# Interface replacements in a minibinder against a Planctomycetota nucleoid-associated protein

The target was a nucleoid-associated protein from Planctomycetota.

Target sequence: MFKGLGNLGNIASMVGKLQEIPQKMQELNDQMRSERVSASSSCNHVEVVMNGIGEVQSVEIAPEILGVGGSEVVAPEDLQHAIRDATNAAGAAAKQLYASAISQLASDMDLNMPGVDGLLTSLTGGNG

Starting minibinder sequence: SLKIMMIKEELIKNHEKRLESIKKYSPVKHKLLAVSLDLIADEALKFFDDIDEQIPDKEEADRLAQEAFDLIEKMLDDLLKKFDENNQ

This is the structural model for those sequences.
């Protein structure tokens, strides 16, 4: 009995699983658009919400730093820093969400192949 | 055998062409496919070595190798066609 038939079977199995990737990636990206992550600036005056592909859904600014209720209006630079801070934090959370979804997809399809770890690292910007 | 050596050379040539062709895909699709194609090529090369080593009837080995090569190439071409149909 020829012993190399296992290699051919492995090839057919891998190709079969790979054929599902285009559709599953499309479904994953659609699902990520419906997901929400949020982060607040360190001052807690600005909150940014993003979906799982990094699109900003909302920005909420505490009314008191805009003078609502008689509070003193913050300097423009402080508001700008808070927005940037919250946006970057939300972006990091969105990257982690997407990377986790890709990791789960690879695991569900039994695609734990060499080099996939590098992809996950790249998607998270090295935060791991 | 000379026939199997030529099949392996053609497999490698086609593999390199496929690796170039998938650079057009998004980073995630590209990486998953590139890693997988490398693994498939390695498995295929081992398969052809096994035919060459384990099947003493040279005509039978050459025939089996050609049939397997045609099947593998069709599977890979169909796979990339599937990716092209869903390319975003």
């Amino acid at each position: 009995m020829f012993k190399g038939l296992g290699n051919l079977g492995n090839i057919a199995s891998m190709v079969g699983k790979l054929q599902e990737i285009p559709q599953k990636m499309q479904e994953l990206n659609d699902q990520m658009r419906s997901e929400r992550v949020s982060a607040s600036s360190s001052c807690n005056h600005v909150e940014v919400v993003m979906n799982g592909i990094g699109e900003v859904q909302s920005v909420e600014i505490a009314p008191e730093i805009l003078g609502v209720g008689g509070s003193e209006v913050v300097a423009p630079e402080d508001l700008q820093h808070a927005i940037r801070d919250a946006t970057n934090a939300a972006g990091a959370a969105a990257k982690q969400l997407y990377a986790s979804a890709i990791s789960q997809l690879a695991s569900d399809m039994d695609l734990n192949m060499p080099g996939v770890d590098g992809l996950l690292t790249s998607l998270t910007g090295g935060n791991g | 055998s000379l026939k199997i050596m030529m099949i392996k050379e053609e497999l490698i040539k086609n593999h390199e062409k496929r690796l170039e062709s998938i650079k057009k895909y998004s980073p995630v699709k590209h990486k998953l496919l590139a890693v997988s194609l490398d693994l498939i090529a390695d498995e295929a090369l081992k398969f052809f070595d096994d035919i060459d080593e384990q099947i003493p009837d040279k005509e039978e080995a050459d025939r089996l190798a050609q049939e397997a090569f045609d099947l593998i190439e069709k599977m890979l071409d169909d796979l990339l066609k599937k990716f092209d149909e869903n390319n975003q």

All structures and effects described here are computational predictions, and none has been verified by measurement.

## Helix 2 and the far end of helix 3

The binder mutant K31L/Q54N was predicted to be harmless but no improvement, so the starting design remained the running best. In helix 2, L31 kept the lysine's contact with target L119 and exchanged target G115 for M113. Binder Q54 had rested against target F2 and hydrogen-bonded to the K3 backbone, whereas the shorter asparagine made no lasting contact. Those interactions therefore appeared dispensable, unless L31 compensated for them.

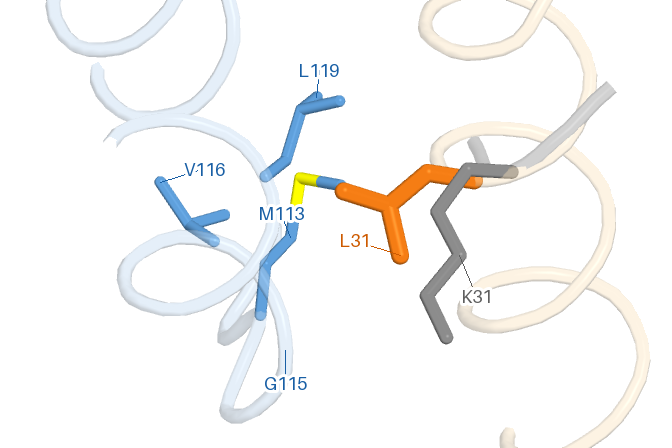
K31L beside target M113, G115, V116 and L119, with the old side chain gray, the new one orange and target residues blue. Dashes in these pictures mark polar contacts in a single prediction; the text counts only contacts that most of the models share.

D50V/N86Y was predicted to be harmful and was dropped. V50, in helix 2, touched target F2 and G4 as the aspartate had, while Y86, in helix 3, kept target P22 and added Q23. Elsewhere, binder M75 lost target A12 and binder E43 gained a hydrogen bond to target N10. These mixed changes did not explain the decline.

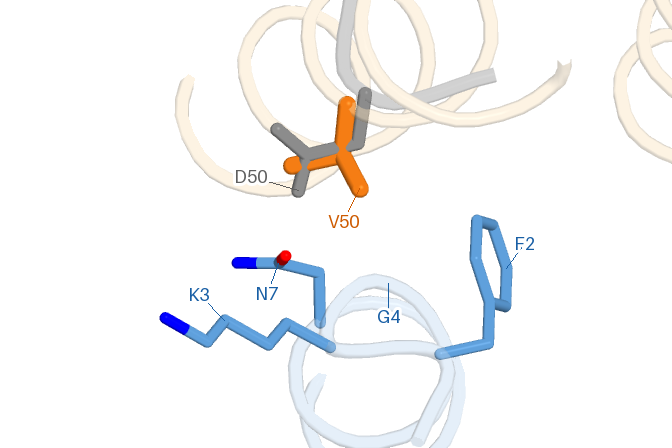
D50V with target F2, K3, G4 and N7.

For I40F/E43L the prediction was severely harmful, and neither replacement was kept. Both original helix 2 residues had lain against target I11 and M14, with E43 also hydrogen-bonding to target N7. The mutant could not be placed reliably on the target. Crowding by the phenylalanine ring or removal of the carboxylate may have been responsible, but the two could not be separated.

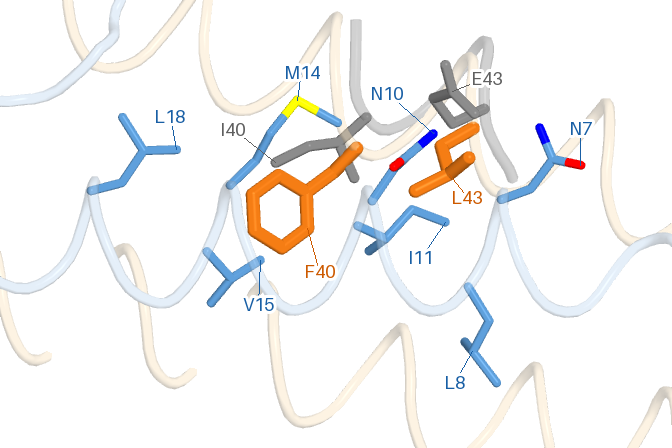
I40F/E43L overlaid on the starting design's pose, among target N7, N10, I11, M14 and V15.

F83V, in helix 3, was predicted to be harmful and was not retained. The phenylalanine had covered target I21 and P22, but valine reached only P22. Binder L32 also lost target I21, and binder I40 shifted from target I11 to V15. In this setting, the smaller side chain probably left a nonpolar patch less well covered.

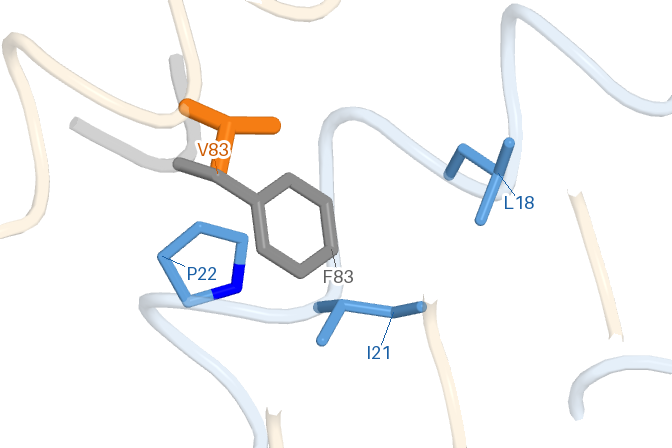
F83V facing target L18, I21 and P22.

V35T was predicted to be highly harmful, leaving the running best unchanged. The helix 2 valine had sat against target M113, and with threonine no dependable binding arrangement emerged. Threonine has nearly the shape of valine but carries a hydroxyl in place of a methyl, which suggested that this site tolerated polarity poorly.

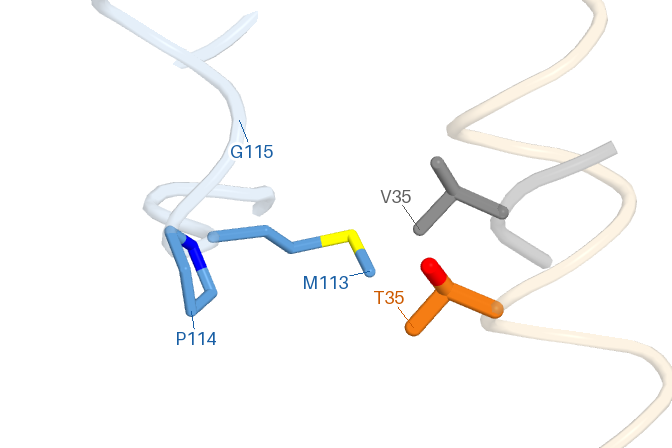
V35T near target M113, P114 and G115.

The pair K29L/Q54R was predicted to be helpful and became the running best. In helix 2, K29 had only grazed target M25, while L29 lightly brushed I21 and P22 as well. Nearby, binder L32, L33 and L37 gained contacts with target M25, I21 and L18, respectively. R54 gave up the glutamine's interactions with target F2 and K3 and brought a positive charge close to that lysine, and binder E43 lost its hydrogen bond to target N7. Closer nonpolar packing around L29 may have outweighed these costs, although neither replacement was tested alone.

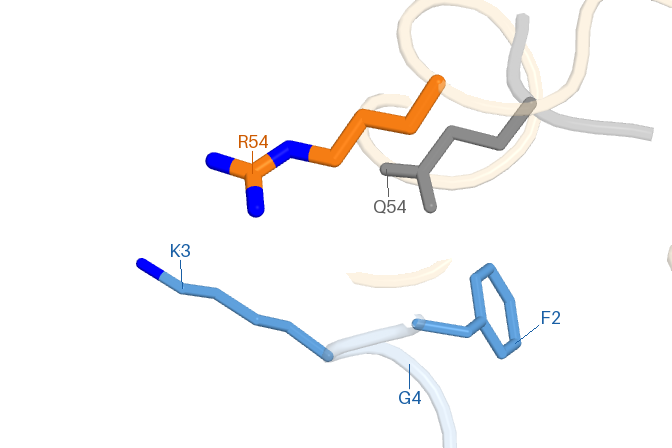
Q54R alongside target F2, K3 and G4.

## Helix 3 opposite target V15 to P22

K46Q/K82Q came out as harmless in the prediction, with no gain to carry forward. Position 46, in helix 2, had no persistent target contact with either side chain. In helix 3, Q82 turned a glancing contact with target Q19 into a hydrogen bond. Such a bond may add little where water can satisfy the same amides.

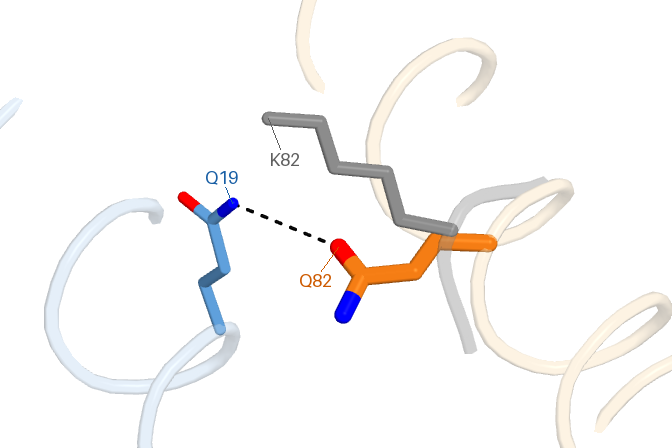
K82Q opposite target Q19.

On the K29L/Q54R background, F83V was again predicted to be harmful and was set aside. Here the ring had spanned target L18, Q19 and P22, of which valine retained only P22, and binder L37 lost its contact with target L18. Poorer coverage of the target helix was once more a plausible cause.

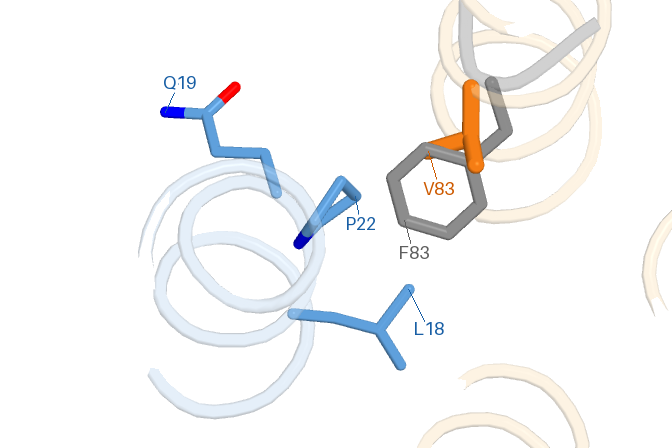
F83V with target L18, Q19 and P22.

L79G/F83V was predicted to be helpful, and both replacements entered the running best. Binder L79 had pressed against target V15, L18 and Q19, which glycine scarcely reached. V83 lacked the ring's contact with target Q19 but now met L18 as well as P22. In helix 2, L32 gained target L111, I40 gained target L18, and E43 hydrogen-bonded to target N10. Because F83V alone had been harmful on the same background, L79G made the difference in the presence of V83. Glycine usually destabilizes a helix, but removing the leucine may have let the target settle closer to the short valine.

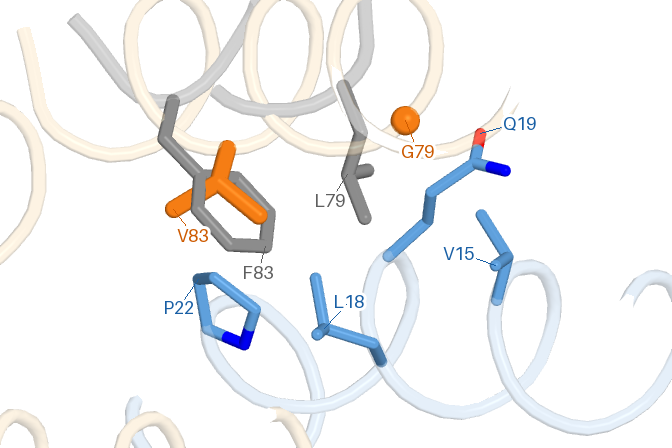
L79G/F83V across from target V15, L18, Q19 and P22.

## The first half of helix 2 and the middle of helix 3

A strongly harmful effect was predicted for L32W/M75I, which was discarded. W32 kept the leucine's contacts with target I21 and M25 but traded L111 for L105, M109, M113 and L119. In helix 3, I75 retained target A12 and added V15. Meanwhile, binder V35 and L39 both lost target L111, and binder V28 lost target I102. The bulky indole may have disturbed the surrounding fit, though the β-branched isoleucine could also have contributed.

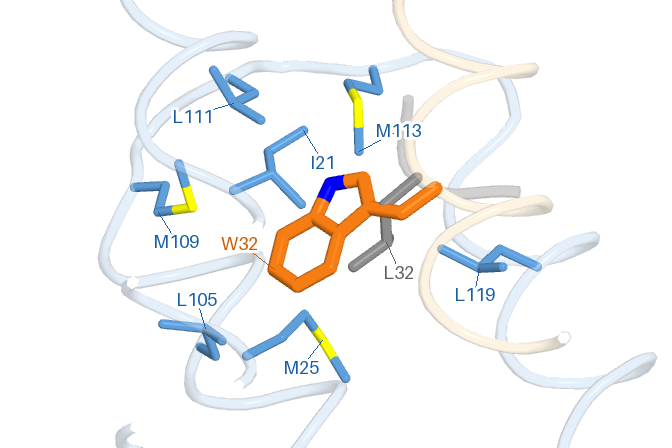
L32W among target I21, M25, L105, M109, L111, M113 and L119.

V28W/S36Y, both in helix 2, was predicted to be harmful and was not adopted. Relative to valine, W28 lost target M25, kept I102 and L119, and added Y98, L120 and L123. Binder S36 had touched only target L18, whereas Y36 also reached M14, K17, I21 and L111 and hydrogen-bonded to the M109 backbone. Binder L32 lost target L111, so the larger rings may have made their contacts at the expense of existing packing.

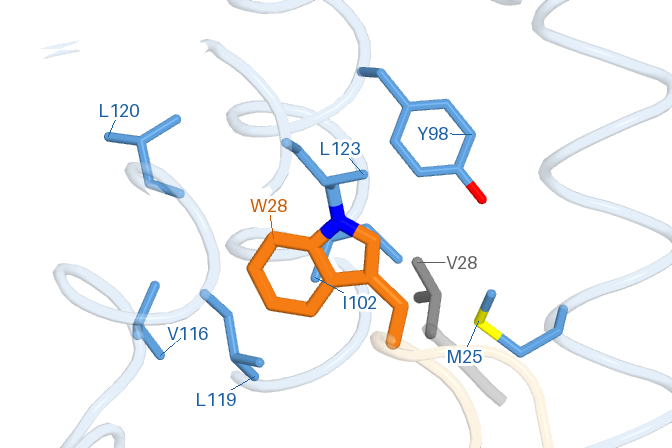
V28W with target M25, Y98, I102, L119, L120 and L123.

## The target's N-terminus and the interface margins

D50P/A68Y was predicted to be harmless, and the running best stood. Proline removed a faint contact between binder position 50 and target N7. In helix 3, A68 had hardly reached target F2, while Y68 lay against L5 and L8 and hydrogen-bonded to N7. These additions may have been offset by proline's cost to helix 2, or both replacements may have mattered little.

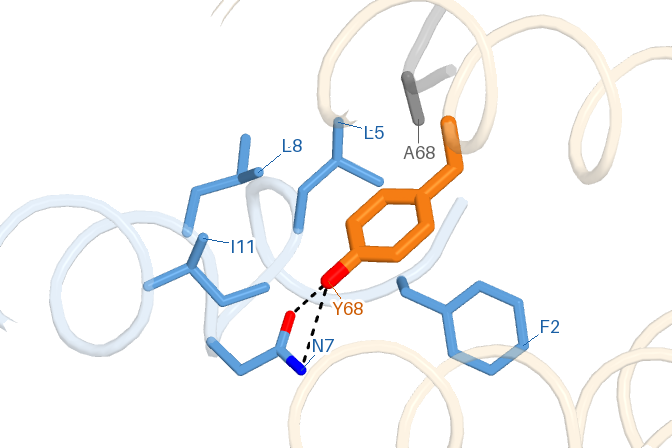
A68Y near target F2, L5, N7, L8 and I11.

The prediction for F47L/V83I was likewise harmless, and the pair was not carried forward. In helix 2, L47 kept target N7 and L8 but exchanged F2 and L5 for G4. I83 added target Q19 to the valine's contacts with L18 and P22, while binder K82 lost Q19. Both replacements preserved nonpolar character and seemed merely to redistribute contacts.

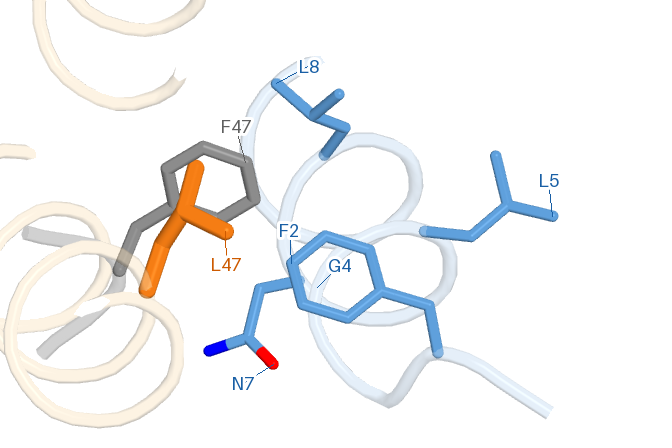
F47L beside target F2, G4, L5, N7 and L8.

V28Y/N86I was predicted to be neither helpful nor harmful and was left out. Y28 retained target I102 but moved from M25 and L119 to Y98 and L123. Binder N86 had skimmed target Q19 and P22, and isoleucine settled more firmly on P22. An aromatic residue could thus be accommodated at position 28, at least alongside I86.

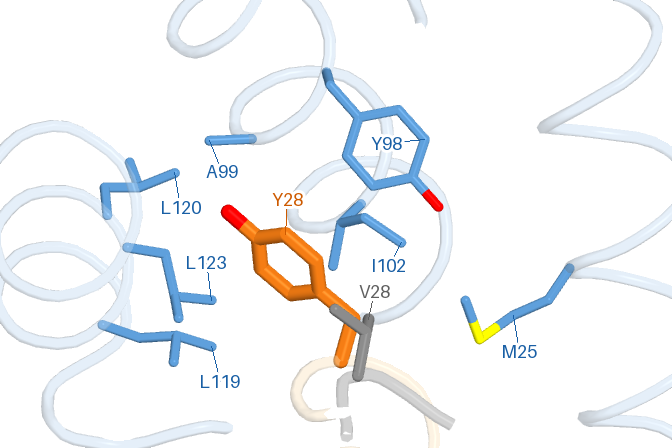
V28Y among target M25, Y98, I102, L119 and L123.

The charge reversal K82E was predicted to be harmless, without displacing the running best. The helix 3 lysine had leaned on target Q19, which glutamate only just reached. Together with the earlier glutamine mutant, this suggested that charge at binder position 82 mattered little.

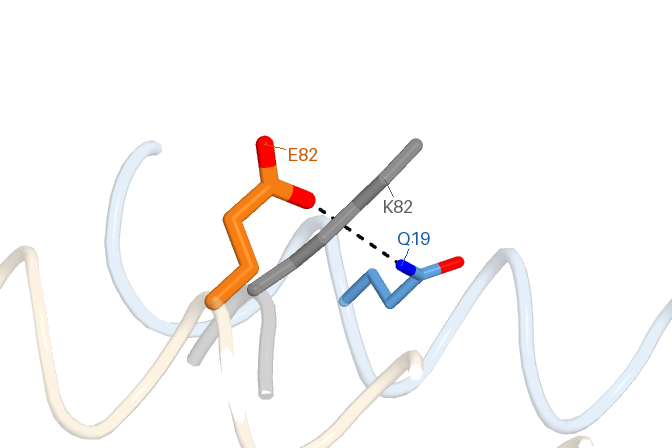
K82E next to target Q19.

Tested alone, F47L was predicted to be harmless and was again not kept. As before, leucine held target N7 and L8 and swapped F2 and L5 for G4, while binder D50 gained a hydrogen bond to the target G4 backbone. The aromatic ring appeared unnecessary, and the similar outcome of F47L/V83I implied that V83I had added little.

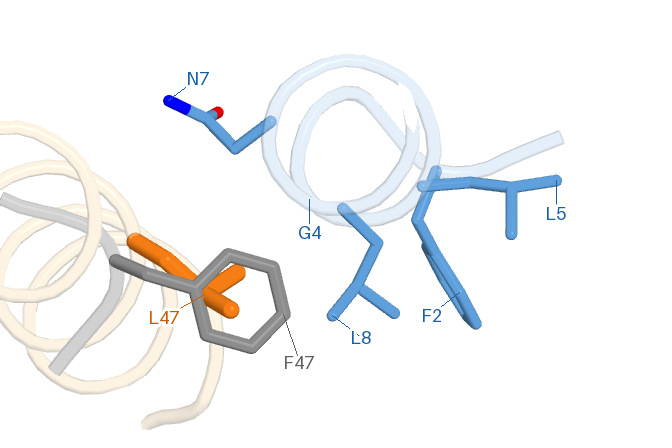
F47L as a single replacement, with target F2, G4, L5, N7 and L8.

## Helix 2 against the target loop around L111

L32Y was predicted to be harmful and was rejected. Tyrosine preserved the leucine's contacts with target I21, M25 and L111, added I102, L105, A106 and M113, and hydrogen-bonded to the backbones of I102 and A106. Binder L39, however, lost target L111, as it had in the tryptophan mutant. Both results were consistent with a large ring at position 32 upsetting the fit of this loop despite touching more of the target.

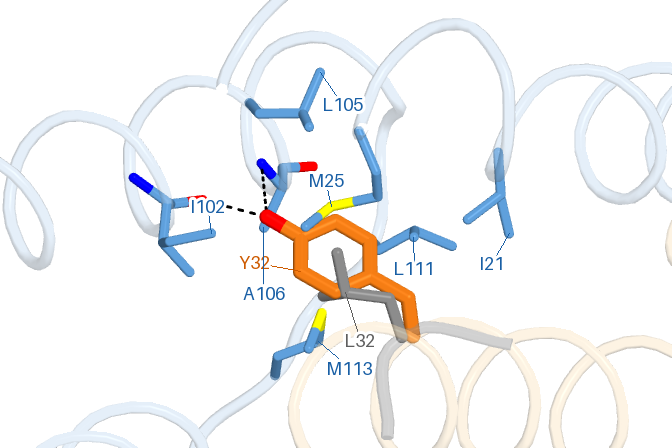
L32Y surrounded by target I21, M25, I102, L105, A106, L111 and M113.

L39M was predicted to be helpful and joined the running best. Where leucine had touched only target L111, methionine also reached M14 and N112. Binder V35 shifted from target L111 to N112, and binder L76 gained target V15. The flexible, unbranched side chain probably suited the gap between the target's M14 helix and its loop, bridging the two with little extra bulk.

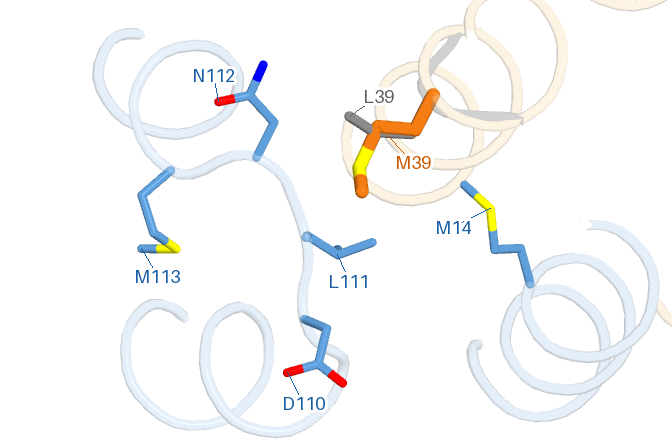
L39M with target M14, D110, L111, N112 and M113.

## The whole interface

The best design overall carried K29L/L39M/Q54R/L79G/F83V. It was predicted to be far better than the starting design, and its interface was modelled with confidence.

Final minibinder sequence: SLKIMMIKEELIKNHEKRLESIKKYSPVLHKLLAVSLDMIADEALKFFDDIDERIPDKEEADRLAQEAFDLIEKMLDDGLKKVDENNQ

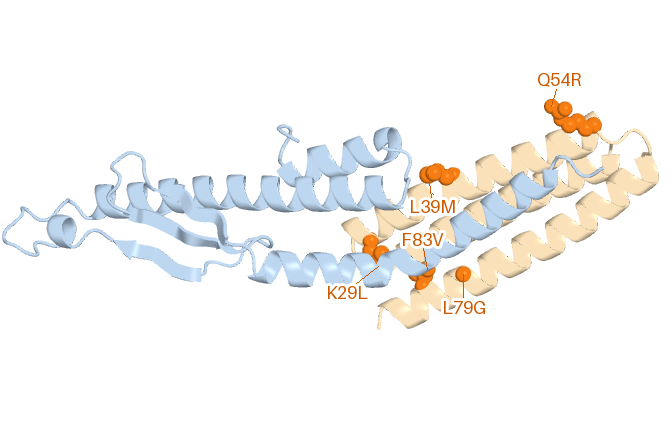
The final complex, with the target pale blue, the binder pale orange and side chains that differ from the start as orange spheres.

The predictions favored a largely aliphatic face on binder helix 2. V28, L29, L32 and L33 together covered target L18, I21, P22 and M25 and extended to I102, L111 and L119. Binder V35 and M39 met the region around target N112, where a nonpolar valine and a flexible methionine were preferred, and binder L37 and I40 lined the stretch from target M14 to L18. Binder E43 supplied a hydrogen bond to target N10, while either phenylalanine or leucine served at position 47.

On helix 3, nonpolar I72, M75 and L76 followed the target from L8 to V15. The favored combination opposite target L18 and P22 was glycine at 79 with valine or isoleucine at 83, and position 82 accepted side chains of differing charge.

The predictions argued against threonine at 35, large aromatics at 32, and valine at 83 while leucine remained at 79. They also disfavored I40F/E43L, V28W/S36Y and D50V/N86Y as pairs. Overall, they favored moderately sized nonpolar side chains that fitted together with their neighbors, and extra contacts or hydrogen bonds alone were a poor guide to improvement.